The target is a bacterial CENP-V/GFA domain-containing protein.

Target sequence: MTQPELPWEGGCRCGQVRLKVSARPLLAMACHCTGCQRMSSSAYSLSIAIPSDGFEVTQGEPVIGGMRDEKLKHYFCPSCMSWMFTRLEGLDWFVNLRLTMLDDASWFTPFVETWTSEKLPWAATPAKHSYAALPAMEDFEVLTKEYMGQG

Starting minibinder sequence: GKKRMKFIIDLLEEMAKAFKGKDKKKFRKLMKKLIKALKAAEKGDDKAKKKVYKLMKELQKLLRKESPVAALAFAMYMMQLQQAMHERRN

Here is the predicted structure of the unmutated complex.
């Protein structure tokens, strides 16, 4: 599936919080960890890593929720409680956007899946690369080059 | 929890060994300090928690200069570590 032309727009379930993406993702992931299962009420969460200068909240004011940590901040719509994106304070050069917040997510296929050691037994994704936990650093270089090269 | 923390620390150790940037000696020294601080923070040392954050920022600055990809990997590891430490408190 080919990524649509930028920019991309998105929002929460109720429409109160809106966002805009103007940079291509560095990586696309499905995370099977039990934390993501609980936060998403699903077998896994889906996300794309976006450079922060290509990400903007254009309407509304998201709130911090989920697992409140002073540094790891999960953002939600205050009305419908859609989990929208995550930032890590101190490492704020990119945003981990919950993929299904995009208005058009039909092009998306997870490229990497992580924490398969914690997956529900029946869960599967079409991800090209699977990891029991996380990729090693040198794998990230190959993964991001392959992902971004697909276009 | 404790099993996830161990695995991520192993990844950080491998990252330190594999790093080939111009500042690899400085990177490895800082990473050793980070791993030591992470182990102390796991045992409840509040001073070590503050040190983890400071070292995390310093390492990220170095990585961003050398490799955006390595910076992304490190950020992903740190996100997972922060989550694991919070889950252990509960």
């Amino acid at each position: 599936m080919t990524q649509p032309e930028l920019p991309w727009e998105g929002g929460c379930r109720c429409g109160q919080v809106r966002l805009k993406v103007s940079a291509r993702p560095l990586l696309a992931m499905a995370c099977h960890c039990t934390g993501c299962q609980r936060m998403s009420s699903s077998a896994y969460s889906l996300s794309i890593a976006i450079p922060s200068d290509g990400f903007e909240v254009t309407q509304g004011e998201p709130v911090i929720g989920g697992m409140r940590d002073e540094k790891l901040k999960h953002y939600f719509c205050p009305s419908c409680m859609s989990w929208m994106f995550t930032r890590l304070e101190g490492l704020d050069w990119f945003v981990n956007l919950r993929l299904t917040m995009l208005d058009d997510a039909s092009w998306f296929t997870p490229f990497v899946e992580t924490w398969t050691s914690e997956k529900l037994p029946w869960a599967a994704t079409p991800a090209k690369h699977s990891y029991a936990a996380l990729p090693a650093m040198e794998d990230f270089e190959v993964l991001t080059k392959e992902y971004m090269g697909q276009g | 929890g404790k099993k996830r923390m161990k695995f991520i620390i192993d990844l950080l150790e491998e990252m330190a060994k594999a790093f080939k940037g111009k500042d690899k000696k400085k990177f490895r020294k800082l990473m050793k300090k980070l791993i030591k601080a992470l182990k102390a923070a796991e045992k409840g040392d509040d001073k070590a928690k503050k040190k983890v954050y400071k070292l995390m920022k310093e390492l990220q600055k170095l990585l961003r200069k050398e490799s955006p990809v390595a910076a992304l990997a490190f950020a992903m590891y740190m996100m997972q570590l922060q989550q694991a430490m919070h889950e252990r408190r509960n």

Every complex described here is modelled, and every binding outcome is a prediction, not a measurement.

The first mutant, Ala18Lys with Arg64Val, likely binds far more loosely than the starting design, which remains the running best. Binder Ala18, on helix 1, only grazes target Met137 and Glu138, whereas Arg64, on helix 3, lies against target Trp93. Valine may be too short to reach that ring, but the mutant cannot be placed reliably on the target.

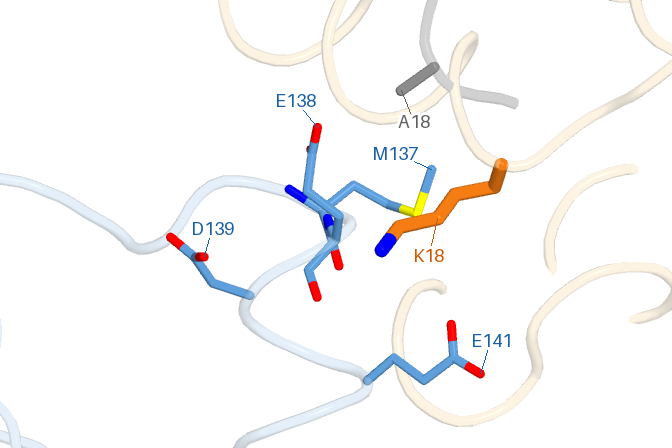
Ala18Lys, overlaid on the earlier pose near target Met137, Glu138 and Glu141, with the old side chain gray, the new orange and target residues blue. Each close-up shows one of several predicted models, with close polar atoms joined by dashes; the text counts only contacts that most of the models share.

With Ile8Gly and Met79Lys present, the binder's hold is predicted to loosen greatly, and no dependable complex emerges. Binder Ile8 lightly brushes target Trp115 and Leu134, while Met79, on helix 4, nestles among target Leu72, Leu88 and Phe94. Burying a charge in that hydrophobic patch is probably costly, and glycine may also destabilize helix 1.

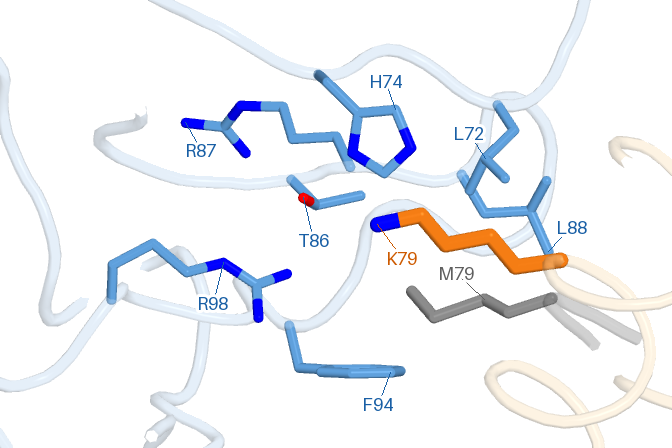
Met79Lys, overlaid on the earlier pose among target Leu72, Leu88 and Phe94.

By the model's reckoning, the Val69Thr and Glu87Met mutant is far weaker than the running best. Binder Val69 rests on target Phe140 and Glu141, and Glu87 skims target Gly35 and Met67. The mutant's placement is uncertain, and these modest contacts do not explain so large a loss.

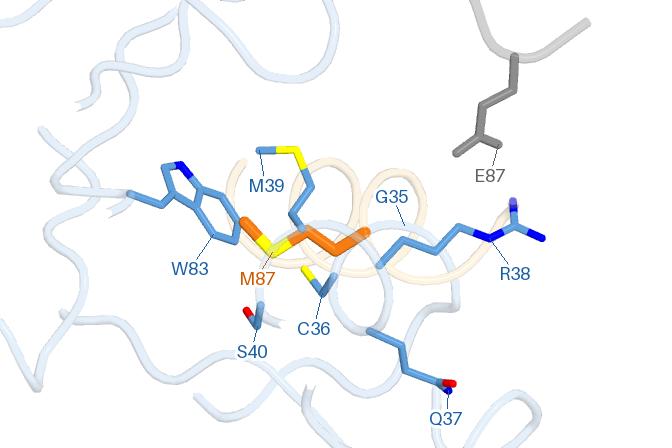
Glu87Met, overlaid on the earlier pose near target Gly35, Arg38 and Trp83.

Together, Ala18Tyr, Pro68Leu and Tyr77Trp likely make a much looser binder, with no clear binding mode. Binder Ala18 and Pro68 are peripheral, but Tyr77 contacts target Leu134 and Phe140 and hydrogen-bonds to the backbone of Pro135 and Met137. Tryptophan is bulkier and lacks the hydroxyl, making that swap a plausible, though unisolated, cause.

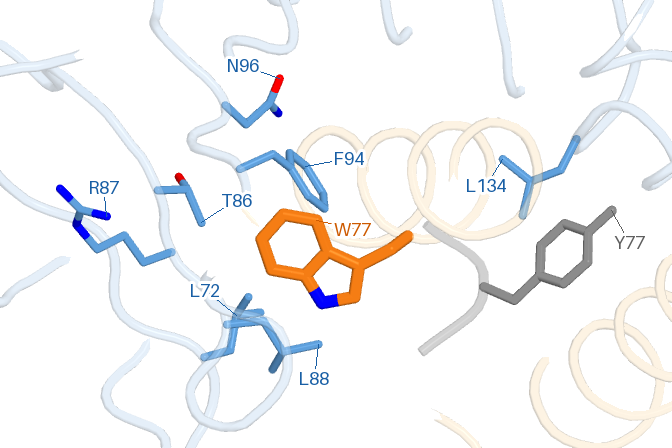
Tyr77Trp, overlaid on the earlier pose with target Leu72, Phe94 and Leu134.

Given Ile8Phe and Arg64Ile, the hold is expected to slacken sharply. No trustworthy complex shows the new contacts. Phenylalanine may crowd the space beside target Trp115 and Leu134, and the binder again trades the long arginine lying on target Trp93 for a shorter, branched residue.

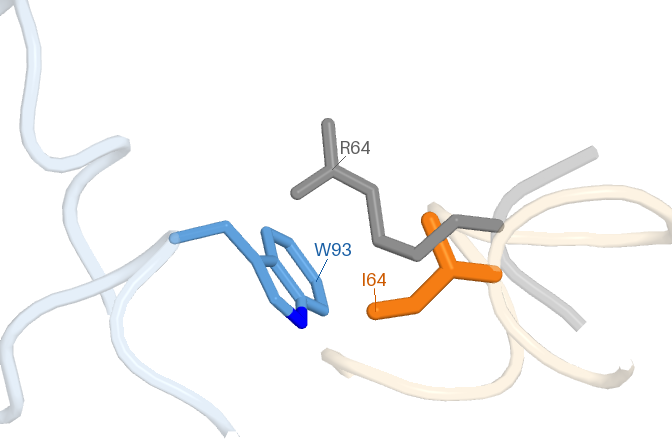
Arg64Ile, overlaid on the earlier pose beside target Trp93.

As modelled, the Lys57Glu and Gln60Asn mutant binds about as well as the running best and is not carried forward. Binder Glu57 keeps the contact with target Gly90 and adds a salt bridge to target Lys71. The shorter Asn60 still meets target Leu91 but no longer reaches Trp93, so gain and loss may cancel.

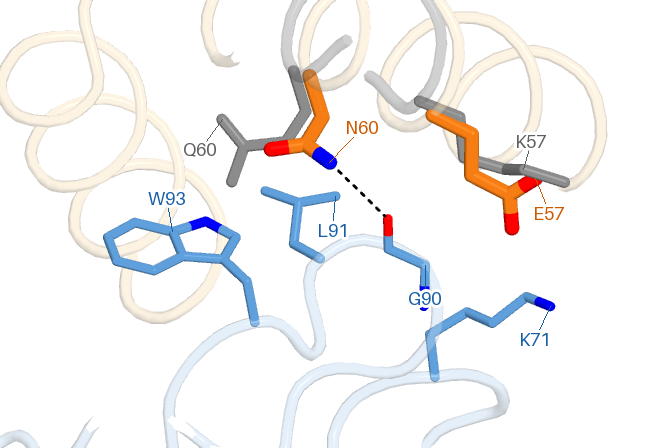
Lys57Glu and Gln60Asn with target Lys71, Gly90, Leu91 and Trp93.

Combining Tyr53Phe, Leu72Gln and Ala73Gly likely leaves the binder far looser, without a settled position. In the running best, binder Tyr53 touches target Lys71, binder Leu72 sits against target Leu26, Trp93 and Phe94, and binder Ala73 meets target Met137 and Phe140. A polar amide followed by a flexible glycine probably erodes this hydrophobic face of helix 4.

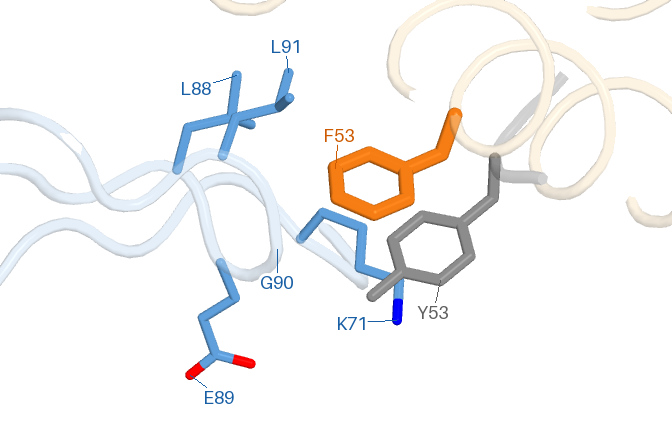
Tyr53Phe near target Lys71, Glu89 and Gly90.

Once Arg4Phe, Lys57Ile and Glu87Lys are in place, the predicted hold weakens drastically, and the complex is poorly defined. Binder Arg4 lies on target Trp115 and forms a salt bridge with Glu118, which phenylalanine cannot do. The changes at binder Lys57, beside target Gly90, and at the marginal Glu87 may also contribute.

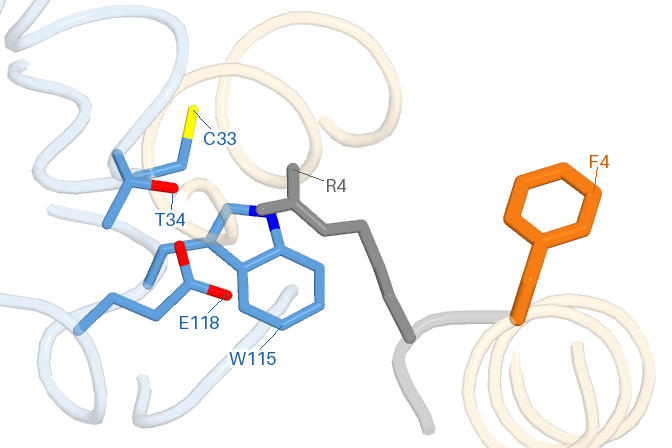
Arg4Phe, overlaid on the earlier pose near target Thr34, Trp115 and Glu118.

The model rates the Met56Trp and Gln60Trp mutant a weaker binder than the running best. Binder position 56 shifts from target Leu91 to Lys71 and Leu88, while position 60 retains Leu91 and Trp93. However, binder Arg64 loses target Trp93, and binder Ala75 and Met78 lose target Leu91, suggesting that the added bulk displaces neighbours.

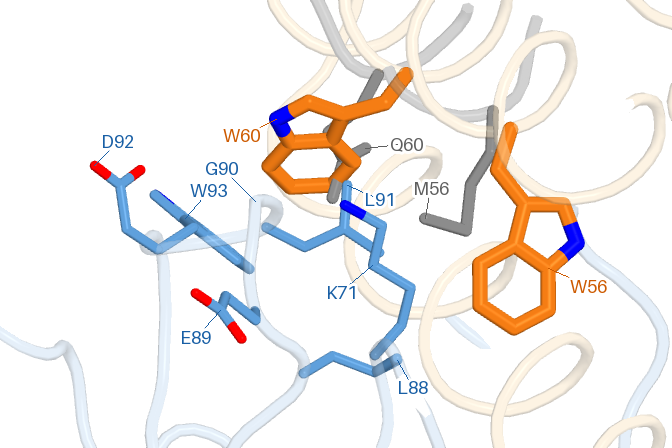
Met56Trp and Gln60Trp with target Lys71, Leu88, Leu91 and Trp93.

Val69Gly with Gln80His likely makes a tighter binder, and this mutant becomes the running best. Binder Gly69 largely withdraws from target Phe140 and Glu141, while binder Ser67 gains a hydrogen bond to Glu141 and Ala70 settles against it. Removing valine may let this end of helix 4 sit closer. Binder His80 keeps target Leu134 but lacks glutamine's hydrogen bond to Trp115 here; neither swap is tested alone.

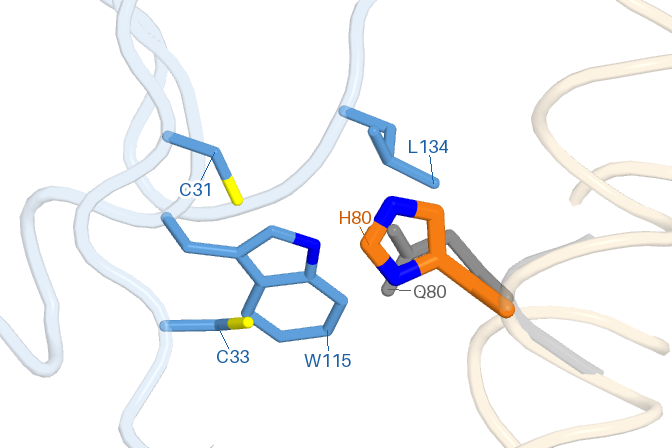
Gln80His with target Cys31, Cys33, Trp115 and Leu134.

Provided Ala75Gly, Gln82Glu and His86Tyr are added, the hold is expected to tighten, and all are kept. Binder Tyr86 preserves histidine's contact with target Met67 and extends to Arg68, hydrogen-bonding to its backbone. Binder Glu82 leans on target Lys71 despite the like charge of nearby Asp69, which gains a salt bridge with binder Arg89. Fuller engagement of this target loop may outweigh Gly75's fading contact with target Phe94.

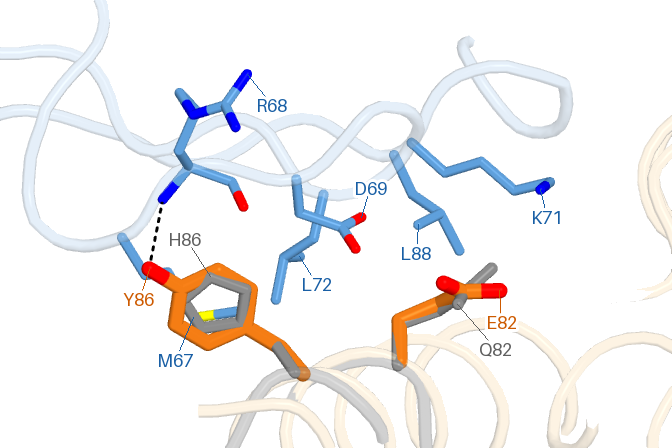
His86Tyr and Gln82Glu with target Met67, Arg68, Asp69 and Lys71.

By the model's estimate, the Phe7Ile, Tyr53Val and Gln60Asn mutant binds more strongly than the running best and replaces it. Binder position 7 moves from target Ala133 to Trp115, joined there by binder Ile8. Val53 meets target Lys71, whereas the tyrosine had come to lie on Glu89 and Gly90. Binder Asn60 keeps target Leu91 and hydrogen-bonds to Trp93; that bond is absent when the same swap accompanies Lys57Glu, so it seems to depend on context.

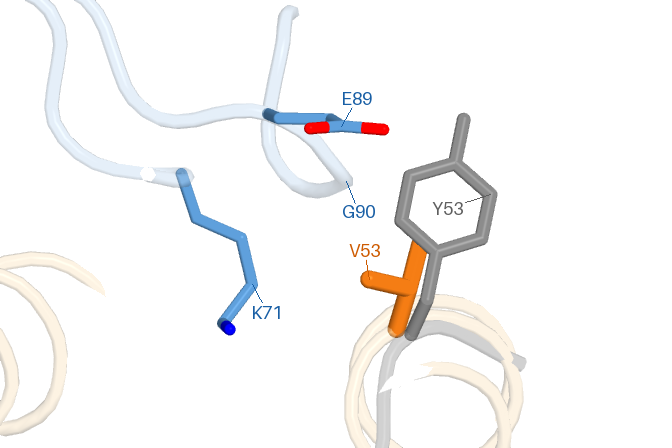
Tyr53Val with target Lys71, Glu89 and Gly90.

Asn60Pro and Glu82Lys likely make the binder looser than the running best. Binder Pro60 touches target Leu91 and Trp93 but forfeits the hydrogen bond and may distort helix 3. Binder position 82 exchanges a salt bridge to target Lys71 for one to Asp69, which leaves proline the more plausible cause, though not an established one.

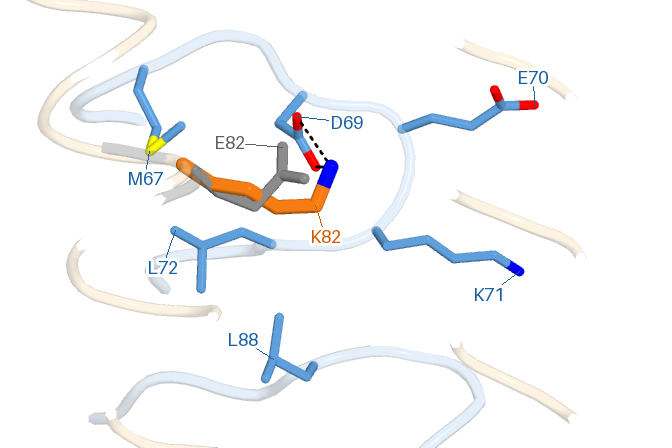
Glu82Lys with target Asp69, Glu70, Lys71 and Leu72.

With Ser67Leu and Pro68Ile, the binder's hold is predicted to loosen. Binder Ile68 meets target Trp93 more fully than proline does, but Leu67 cannot keep serine's hydrogen bond to target Glu141, and binder Ala70 loses that residue too. Serine and proline also suit the start of a helix, so replacing them may unsettle helix 4.

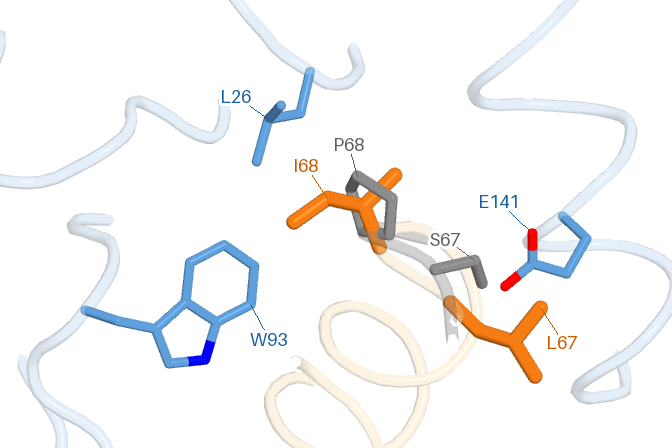
Ser67Leu and Pro68Ile with target Leu26, Trp93 and Glu141.

The model judges the Arg4Lys, Met15Lys and Phe74Tyr mutant a far weaker binder than the running best. Binder Arg4 engages target Thr34, Trp115 and Glu118, whereas Lys4 ends up near the like-charged target Lys71. Binder Lys15 gives up target Met137, which Tyr74 reaches while keeping Leu91. Binder Ile7 and Ile8 leave target Trp115 as well, suggesting that helix 1 is displaced.

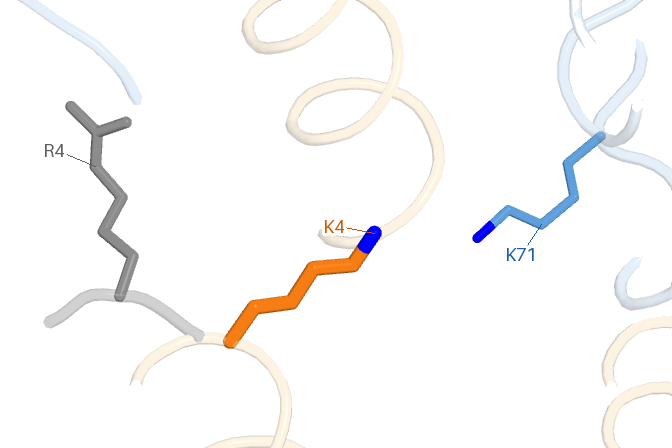
Arg4Lys near target Lys71, with the old binder overlaid on the new pose.

The overall best design carries Phe7Ile, Tyr53Val, Gln60Asn, Val69Gly, Ala75Gly, Gln80His, Gln82Glu and His86Tyr. It is predicted to bind far better than the start, through a confidently modelled interface.

Final sequence: GKKRMKIIIDLLEEMAKAFKGKDKKKFRKLMKKLIKALKAAEKGDDKAKKKVVKLMKELNKLLRKESPGAALAFGMYMMHLEQAMYERRN

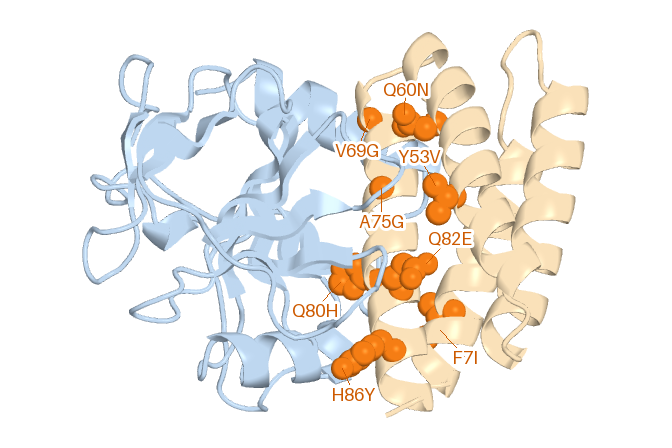
The final complex, with the target pale blue, the binder pale orange and side chains that differ from the start as orange spheres.

The predictions favor a binder whose helix 4 presents a hydrophobic face, with binder Leu72, Ala73, Met76 and Met79 covering the surface around target Leu88, Phe94 and Phe140. Hydrogen bonds frame this face: binder Ser67 to target Glu141, His80 to target Trp115 in the final complex, and Tyr77 and Tyr86 to the backbone of target loops. On helix 1, they favor Arg4 beside target Glu118, aliphatic residues at 7 and 8 against target Trp115, and methionine at 15. On helix 3, moderately sized residues at 53, 56 and 60, with the long Arg64, suit target Lys71, Leu91 and Trp93. Glycine at binder positions 69 and 75 and glutamate at 82 accompany predicted gains.

Because the swaps come in groups, each preference is an inference. With that caution, the predictions disfavor charged or polar residues at binder positions 15, 72 and 79, paired tryptophans at 56 and 60, proline within helix 3, and replacement of Arg4, Arg64, Ser67 or Tyr77.